# Mutating an antibody Fv against a BF1531-like N-terminal domain-containing protein

The target was a BF1531-like N-terminal domain-containing protein from Bacteroidota.

Target sequence: MKVFSQLKKNLKQDFSALKTIKIALLGDTATQFLNQALRGTGYDRGYNLDIWEADFNQVEGQVFDPSSELYEFAPDVVVFFLSQS

Starting Fv, numbered sequentially along each chain: VH: DVQLQESGPSLVKPSQTLSLTCSVTGDSITSRIWSWIRKFPGNRLEYMGYVDKDGGASYNPSLKSRISITRDTSKNQYYLDLNSVTTEDTATYYCANRGLEYWGQGTLVTVSA VL: DIVLTQSPATLSVTPGNSVSLSCRASQSVEFLLHWYQQKSHESPRLLIKAVSTLESGIPSRFSGSGSGTDFTLSINSVETEDFGMYFCQQFIQMPTTFGGGTKLEIK

Co-folded model of the target and the binder:
Amino acid sequence: MKVFSQLKKNLKQDFSALKTIKIALLGDTATQFLNQALRGTGYDRGYNLDIWEADFNQVEGQVFDPSSELYEFAPDVVVFFLSQS
Amino acid sequence: DVQLQESGPSLVKPSQTLSLTCSVTGDSITSRIWSWIRKFPGNRLEYMGYVDKDGGASYNPSLKSRISITRDTSKNQYYLDLNSVTTEDTATYYCANRGLEYWGQGTLVTVSA
Amino acid sequence: DIVLTQSPATLSVTPGNSVSLSCRASQSVEFLLHWYQQKSHESPRLLIKAVSTLESGIPSRFSGSGSGTDFTLSINSVETEDFGMYFCQQFIQMPTTFGGGTKLEIK
Repeated sequence: MKVFSQLKKNLKQDFSALKTIKIALLGDTATQFLNQALRGTGYDRGYNLDIWEADFNQVEGQVFDPSSELYEFAPDVVVFFLSQS
Repeated sequence: DVQLQESGPSLVKPSQTLSLTCSVTGDSITSRIWSWIRKFPGNRLEYMGYVDKDGGASYNPSLKSRISITRDTSKNQYYLDLNSVTTEDTATYYCANRGLEYWGQGTLVTVSA
Repeated sequence: DIVLTQSPATLSVTPGNSVSLSCRASQSVEFLLHWYQQKSHESPRLLIKAVSTLESGIPSRFSGSGSGTDFTLSINSVETEDFGMYFCQQFIQMPTTFGGGTKLEIK
């Protein structure tokens, strides 16, 4: 297992030959660190994690419109991440 | 208004390839992600897969590489090819957008000897 | 795969009465749960988006509620045009899956 700083170094690597998994990540601004950690871990596992993010305030508009960017991104999985408040 | 229309044979023999066409009007096929869905006798719906805006495809793992979804942008059409069909592939086949908001009429395909 | 279990399989109702249809998910789908209506010889019609938001043109007698794993579609004072199949559908993860459906029929 790597610490976060080691995972961030992976972000400079070449992802072009790796299998892509598409993730929609919806939540507050804390998702920036989660995005970087996920992509760094994905590289170590042989995956290119293509992550689409939406701000907490845009969740309703994205979800309620079947023609929105969320649906047209065609995520393999949708993750809601709300920081503990 | 976006409209979708399925076309193709209504009868296919076992072991052959089922090939269907979806004709799209009211929108460019490159502006959206387009899907195939089927409904079995007994009303079970199965999402089969899609073709994306760049022409890449993604498939339901249950179809185990028997499926191919492609498109022809000059004809504004996209296609379903399902290989090695059995009677269990008898279903009504629908085209739709990725968000499943716009649907074609559906076309019944029977797989029978 | 996420399994959506709808109950009852068939629901007989006299027009004017109200009904509720259940959809239960094998794991949380949050609020990415949609409802479709399908009448005989028609394609599915999007009815309710994201649990509770009615699609444009859908009568206000339809409503939806729930979250996570338990969802309900309610029809207040059923009308004759409401008879047909109702399906729930999740968009939280691939593959996209549908419930087995509830047939709403005249009593």

All structures and effects described here were computed rather than measured, and each outcome rests on a prediction model's assessment of the interface.

## Light p.Thr53Ser

The light p.Thr53Ser mutant was predicted to bind better than the starting Fv. In CDR-L2, threonine had only grazed target Phe64, whereas serine settled against it. Removing the methyl group from the branched side chain may have allowed a closer approach to the ring. This mutant became the parent sequence.

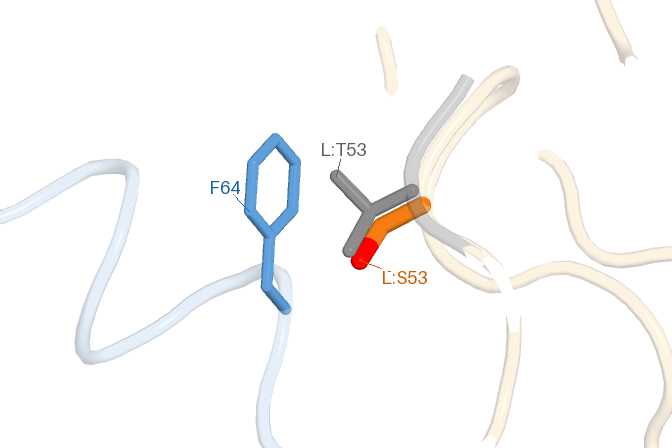
Light p.Thr53Ser beside target Phe64, with the old side chain in gray, the new one in orange and target residues in blue. Only one of the repeated predictions is pictured each time, with dashes for its possible hydrogen bonds; some don't hold up in repeat predictions, and the text doesn't count them.

## Heavy p.Tyr50Thr

Predicted affinity was much lower with heavy p.Tyr50Thr. The CDR-H2 tyrosine had rested against Ala74 in a target loop, and with threonine the complex could not be modelled reliably. A short side chain probably could not replace the reach and broad surface of the ring. The parent sequence was kept.

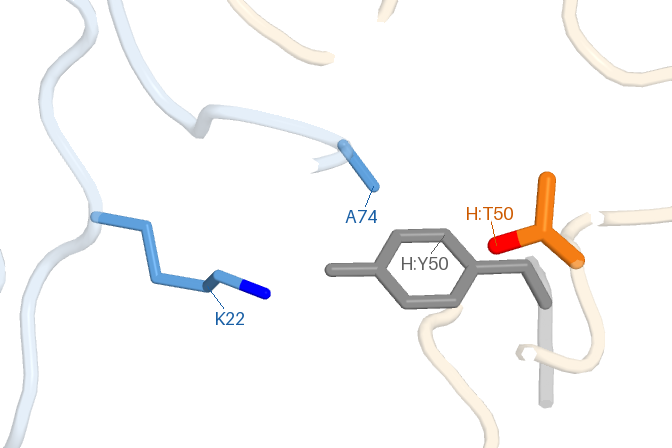
Heavy p.Tyr50Thr with target Lys22 and Ala74.

## Heavy p.Gly99Trp, light p.Lys49Phe and light p.Ala50Tyr

Combining heavy p.Gly99Trp with light p.Lys49Phe and p.Ala50Tyr gave a mutant predicted to bind far worse, and it was dropped. In the parent, heavy Gly99 lay at the fringe of target Pro66 and Tyr71. Light Lys49, a framework residue, hydrogen-bonded to the target's Phe64 backbone and leaned on Pro66, while light Ala50 sat against Phe64. No dependable binding mode emerged for the mutant. The new rings may have overcrowded this region, and phenylalanine could not supply lysine's hydrogen bond, but the individual effects were unresolved.

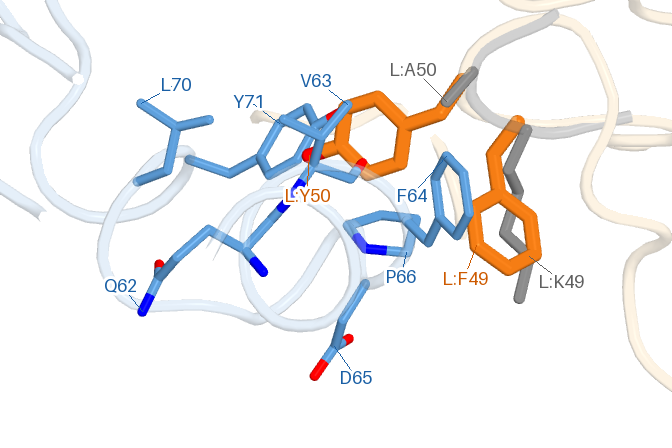
Light p.Ala50Tyr and p.Lys49Phe laid onto the parent's pose, with target residues including Phe64, Pro66 and Tyr71.

## Heavy p.Arg98Val, light p.Glu30Val and light p.Gln93Met

Predicted affinity was higher for the mutant carrying heavy p.Arg98Val, light p.Glu30Val and light p.Gln93Met. In CDR-H3, Arg98 had contacted target Ala74, and valine lay against Glu72 instead. In CDR-L1, valine kept the contact with target Phe80, offering the ring a nonpolar neighbour in place of a carboxylate. Light Met93, like the glutamine before it, only skimmed target Asp76 and Val77. Better hydrophobic matching was a plausible explanation, although no single mutation could be credited. All three entered the parent sequence.

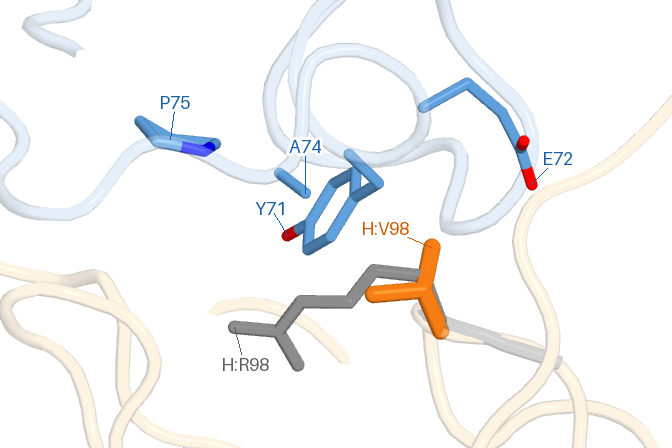
Heavy p.Arg98Val with target Tyr71, Glu72, Ala74 and Pro75.

## Heavy p.Gly99Asp and light p.Phe31Tyr

The mutant with heavy p.Gly99Asp and light p.Phe31Tyr was predicted to bind much worse and was discarded. Light Phe31 had nestled among target Val59, Val63 and Phe80, an entirely nonpolar patch where an added hydroxyl might lack a partner. Aspartate put a charge where glycine had just brushed target Pro66 and Tyr71. Either could have been costly, and the modelled complex was too uncertain to distinguish them.

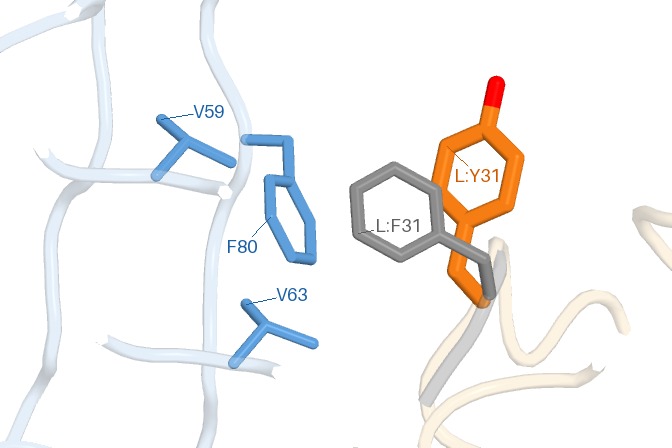
Light p.Phe31Tyr laid onto the parent's pose, with target Val59, Val63 and Phe80.

## Light p.Lys49Asn

Light p.Lys49Asn lowered predicted affinity. Asparagine preserved lysine's hydrogen bond to the target's Phe64 backbone and its contact with Pro66, and added hydrogen bonds to the Val63 backbone and Tyr71. Light Leu46 and Ala50 gained contacts with target Pro66 and Val63, respectively, and heavy Glu101 no longer sat near the like-charged target Asp65. However, light His34 lost its hydrogen bond to Tyr71. That loss, or removal of a positive charge from this acidic neighbourhood, may have outweighed the gains, but the contacts gave no clear answer. Lysine stayed.

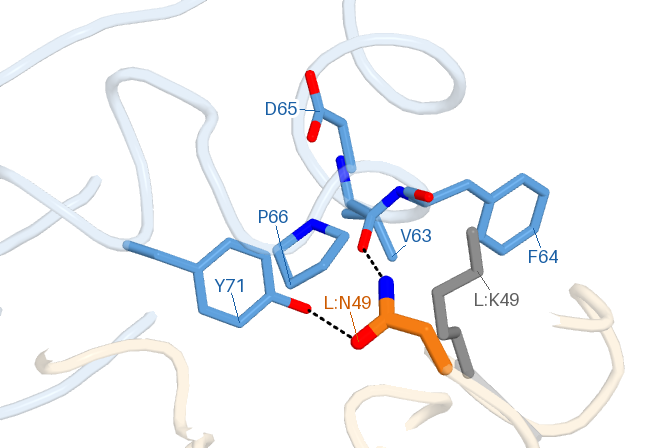
Light p.Lys49Asn with target Val63, Phe64, Asp65, Pro66 and Tyr71.

## Heavy p.Asn97Leu, heavy p.Glu101Trp and light p.Ser53Thr

Heavy p.Asn97Leu and p.Glu101Trp, together with the reversion light p.Ser53Thr, left predicted affinity far lower. Tryptophan covered target Pro66 and Tyr71 and removed the like-charge pairing with Asp65, but gave up glutamate's hydrogen bond to Ser67. Heavy Leu97 remained peripheral, and light Thr53 still met target Phe64. Around target Glu72, heavy Arg32 and Val98 lost their packing and heavy Ile33 its backbone hydrogen bond, although heavy Lys53 formed a salt bridge. The bulkier CDR-H3 may have displaced the heavy chain from Glu72. None of these mutations was retained.

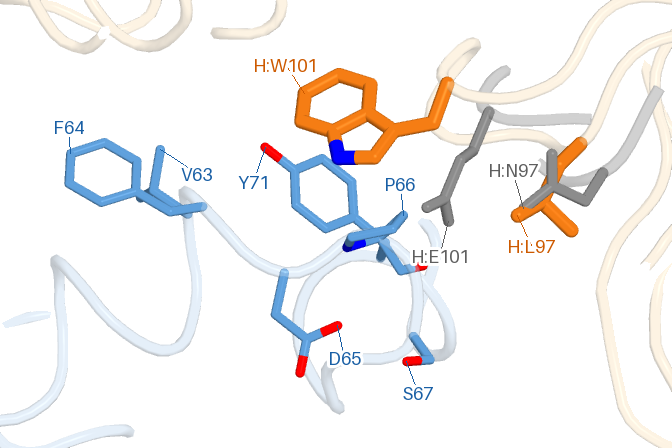
Heavy p.Glu101Trp and p.Asn97Leu with target residues including Asp65, Pro66, Ser67 and Tyr71.

## Light p.Phe91Ile

With light p.Phe91Ile alone, the Fv was predicted to bind far worse. The CDR-L3 phenylalanine had lain against target Tyr71 and Pro75, both good partners for an aromatic face. Isoleucine is hydrophobic too, but shorter and branched, and the mutant had no well-defined placement on the target. Shape therefore seemed to matter here, and the parent kept Phe91.

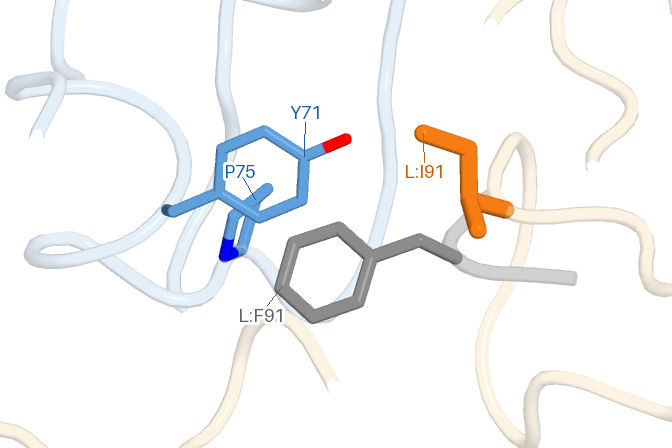
Light p.Phe91Ile with target Tyr71 and Pro75.

## Heavy p.Tyr50Trp, heavy p.Glu101Tyr and light p.Phe91Trp

A much lower predicted affinity followed heavy p.Tyr50Trp, heavy p.Glu101Tyr and light p.Phe91Trp, so the parent sequence stood. Heavy Trp50 still reached target Ala74, while light Trp91 kept Tyr71 but lost Pro75. Heavy Tyr101 retained the Pro66 contact and shed the charge near Asp65, but made no hydrogen bond to Ser67. Heavy Arg32 also lost its bond to Ser67, and light Leu46 replaced light Lys49 against Pro66. The larger rings apparently did not compensate for the lost polar contacts, though their separate contributions were unknown.

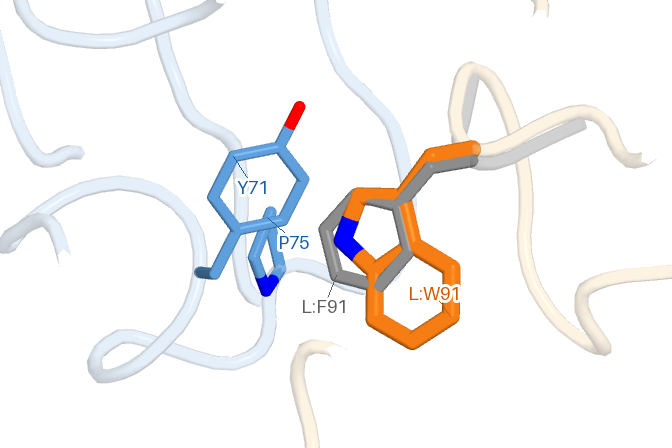
Light p.Phe91Trp with target Tyr71 and Pro75.

## Light p.Ala50Leu

The light p.Ala50Leu mutant was predicted to bind much worse and was set aside. Alanine's methyl group had already reached target Phe64, and with leucine no convincing complex was obtained. This CDR-L2 position probably had little spare room, consistent with the earlier mutant containing tyrosine here.

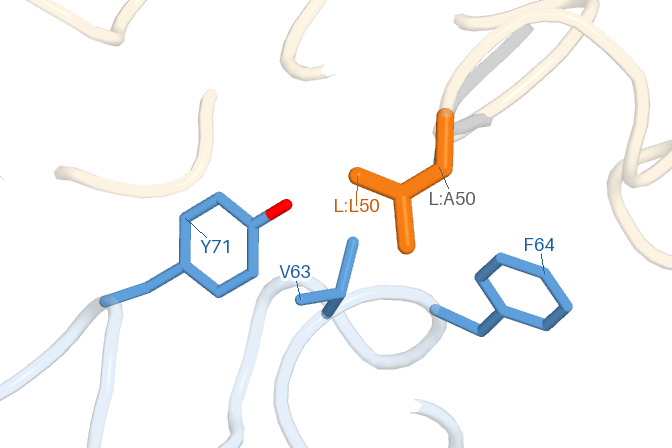
Light p.Ala50Leu laid onto the parent's pose, with target Val63, Phe64 and Tyr71.

## Light p.Val30Thr and p.Met94Trp

Pairing light p.Val30Thr with p.Met94Trp made predicted affinity much lower. Threonine still touched target Phe80, and tryptophan kept both the packing and the main-chain hydrogen bond that methionine had made with target Asp76. The contacts thus did not explain the drop. A hydroxyl beside Phe80 or a bulky indole beside Asp76 might have fitted poorly. Neither was carried forward.

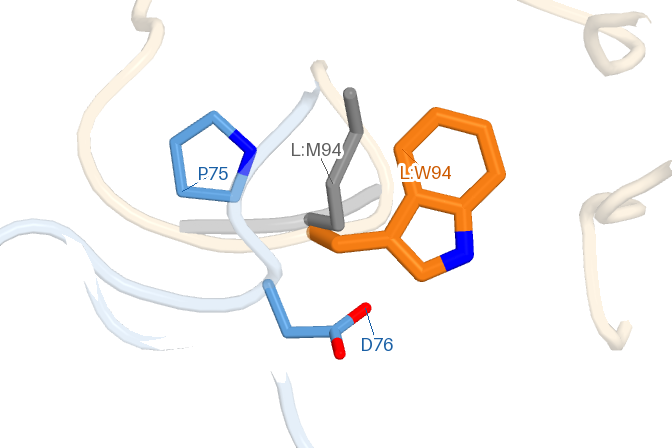
Light p.Met94Trp with target Pro75 and Asp76.

## Light p.Phe91Leu

Light p.Phe91Leu was predicted to bind far worse than the parent sequence, which was retained. As with isoleucine, removing the ring that faced target Tyr71 and Pro75 left the docking uncertain. Moving the branch point did not help, suggesting that the flat phenyl ring itself was important.

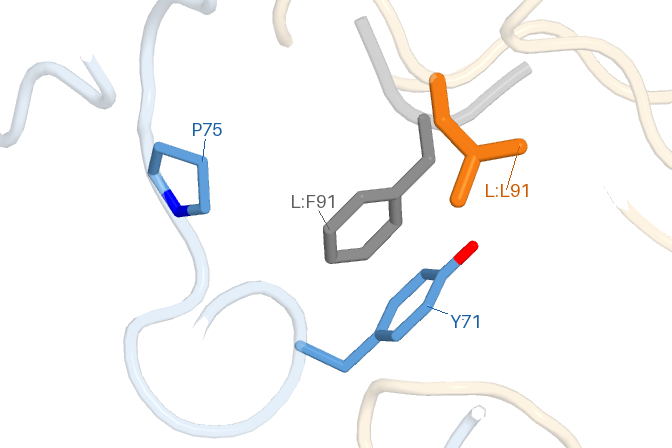
Light p.Phe91Leu with target Tyr71 and Pro75.

## Heavy p.Asn97Ser

Predicted affinity was lower after heavy p.Asn97Ser. Asparagine had made only glancing contact with target Pro66 and Ser67, and the shorter serine had no persistent contact at all. So small a change at the interface hardly explained the result, and asparagine may also have supported the shape of CDR-H3. It remained in the parent.

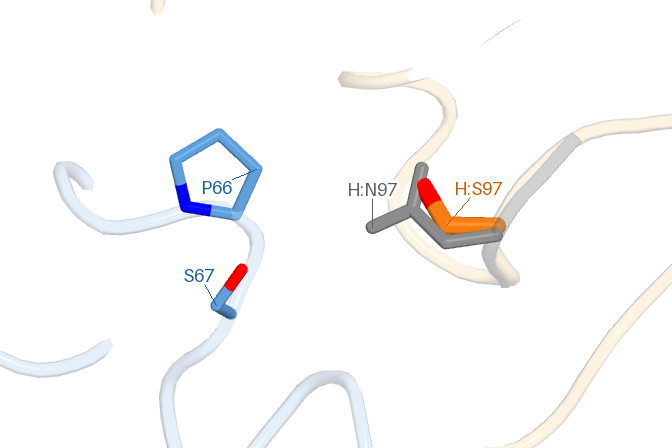
Heavy p.Asn97Ser with target Pro66 and Ser67.

## Light p.Met94Lys and p.Thr96Trp

The mutant combining light p.Met94Lys and p.Thr96Trp was predicted to bind better. Lysine preserved methionine's packing and main-chain hydrogen bond with target Asp76, and added a salt bridge to that residue, a hydrogen bond to the Ala74 backbone and contact with Pro75. Tryptophan reached target Ala74, where threonine had made no lasting contact. Heavy Lys53 also formed a salt bridge with target Glu72, and heavy Val98 met Tyr71. Charge pairing and fuller coverage of the target loop could both have contributed, as the mutations were not tested separately. This became the parent sequence.

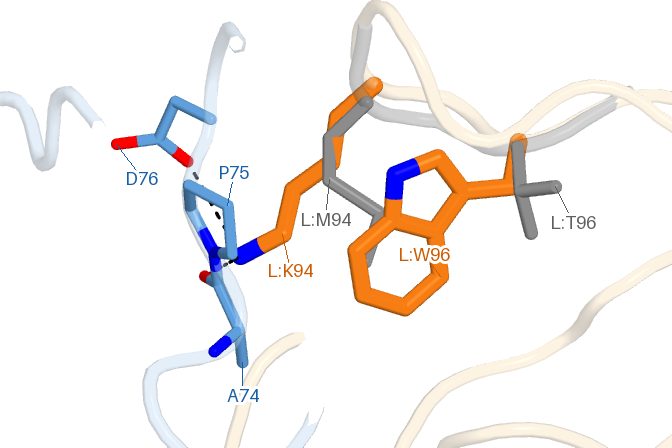
Light p.Met94Lys and p.Thr96Trp with target Ala74, Pro75 and Asp76.

## Heavy p.Tyr50Phe, light p.Lys49Arg and light p.Ala50Leu

Together, heavy p.Tyr50Phe, light p.Lys49Arg and light p.Ala50Leu gave a far lower predicted affinity and were not adopted. The parent's contacts from these positions, to target Ala74, Phe64 and Pro66, could not be followed because the mutant's orientation was unreliable. Light p.Ala50Leu had been highly unfavorable alone and may have sufficed again, so little could be learned about the two conservative substitutions.

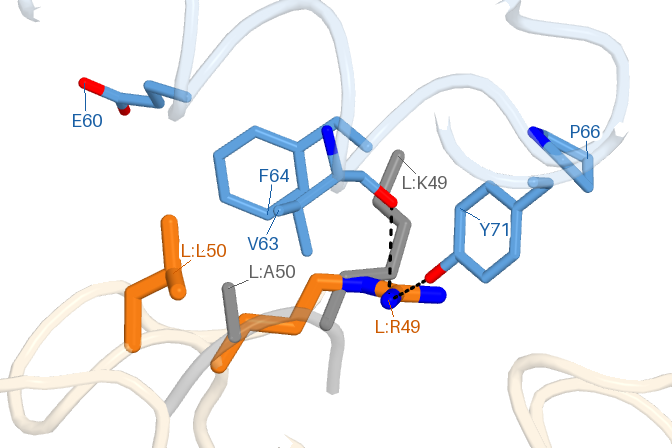
Light p.Lys49Arg and p.Ala50Leu with target Glu60, Val63, Phe64, Pro66 and Tyr71.

## Heavy p.Ile33Leu

Heavy p.Ile33Leu left predicted affinity essentially unchanged. Leucine reproduced isoleucine's packing and backbone hydrogen bond with target Glu72, although heavy Lys53 no longer packed against that residue. A bond made by the main chain would be expected to tolerate such a modest side-chain swap. The parent kept isoleucine.

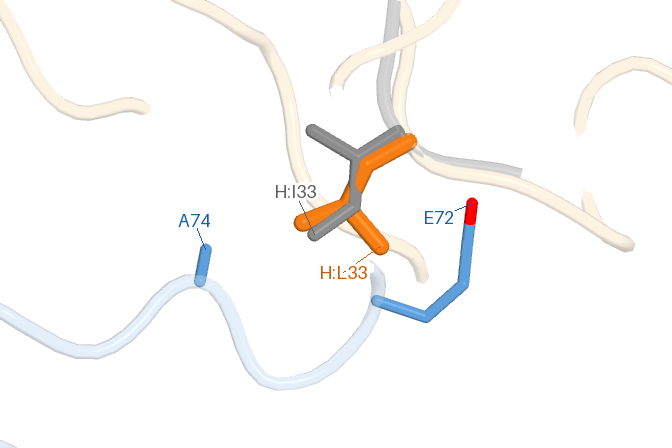
Heavy p.Ile33Leu with target Glu72 and Ala74.

## Heavy p.Ser31Phe

The heavy p.Ser31Phe mutant was predicted to bind about as well as the parent. Both side chains at this CDR-H1 position made only marginal contact with target Glu72, so the ring presumably found little surface to bury. Serine was retained.

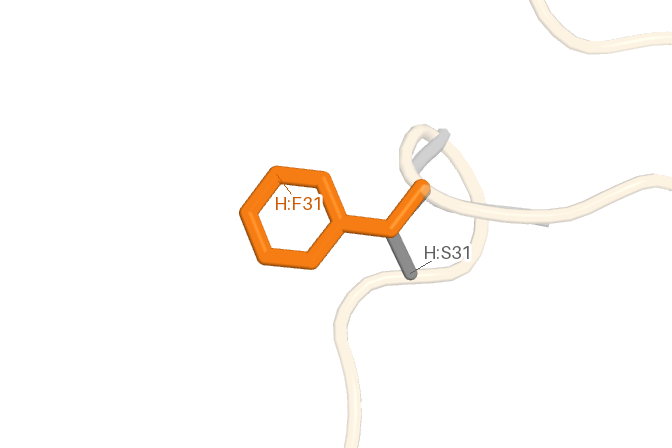
Heavy p.Ser31Phe, with no target residue close enough to be drawn.

## Heavy p.Tyr50Met and light p.Leu32Asp

With heavy p.Tyr50Met and light p.Leu32Asp, predicted affinity was much lower, and no trustworthy arrangement of the complex emerged. Light Leu32 had fitted among target Val63, Val78 and Phe80, where burying a carboxylate would probably be costly. Methionine meanwhile removed the ring beside target Ala74. Either could have accounted for the result, and the parent sequence was unchanged.

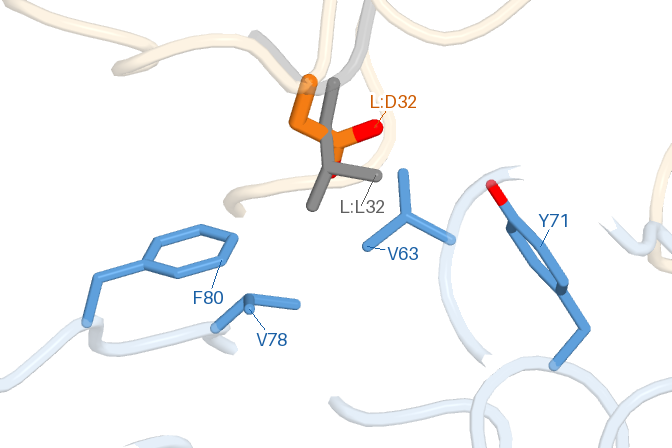
Light p.Leu32Asp with target Val63, Tyr71, Val78 and Phe80.

## The final Fv

The best design carried heavy p.Arg98Val and light p.Glu30Val, p.Thr53Ser, p.Gln93Met, p.Met94Lys and p.Thr96Trp. It was predicted to bind far better than the starting Fv, with moderate confidence in the modelled interface.

Final sequence: VH: DVQLQESGPSLVKPSQTLSLTCSVTGDSITSRIWSWIRKFPGNRLEYMGYVDKDGGASYNPSLKSRISITRDTSKNQYYLDLNSVTTEDTATYYCANVGLEYWGQGTLVTVSA VL: DIVLTQSPATLSVTPGNSVSLSCRASQSVVFLLHWYQQKSHESPRLLIKAVSSLESGIPSRFSGSGSGTDFTLSINSVETEDFGMYFCQQFIMKPWTFGGGTKLEIK

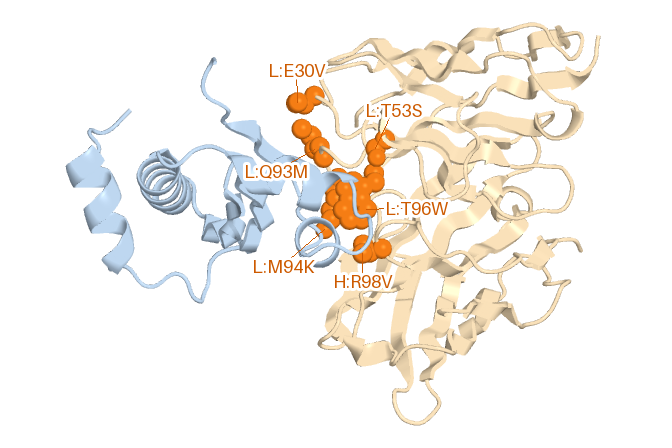
The final complex, with the target in pale blue, the Fv in pale orange and side chains that differ from the start as orange spheres.

## What the predictions favored against this target

The predictions favored nonpolar side chains at light Val30, Phe31 and Leu32, covering the target patch formed by Val59, Val63, Val78 and Phe80. Beside them, light Ile92 packed against Val78 and Phe80 and paired with the Val78 backbone. Target Phe64 was best met by small residues, light Ala50 and Ser53, with light Lys49 bonding to its backbone. Target Tyr71 was served by the ring of light Phe91 and a hydrogen bond from light His34.

Along the target's Ala74 to Asp76 loop, the favored arrangement was aromatic residues against Ala74, heavy Tyr50 and light Trp96, with light Lys94 opposite the acidic Asp76. Heavy Arg32, Ile33, Lys53 and Val98 surrounded target Glu72, with the lysine supplying a countercharge. Heavy Arg32 and Glu101 hydrogen-bonded to target Ser67.

The clearest changes to avoid, each unfavorable alone, were leucine at light 50, branched aliphatic residues at light 91, threonine at heavy 50 and, less severely, asparagine at light 49 and serine at heavy 97. Polar groups on the nonpolar patch, replacement of heavy Gly99 and aromatic residues at heavy 101 also fared poorly, but only in combinations, so those cautions were less certain.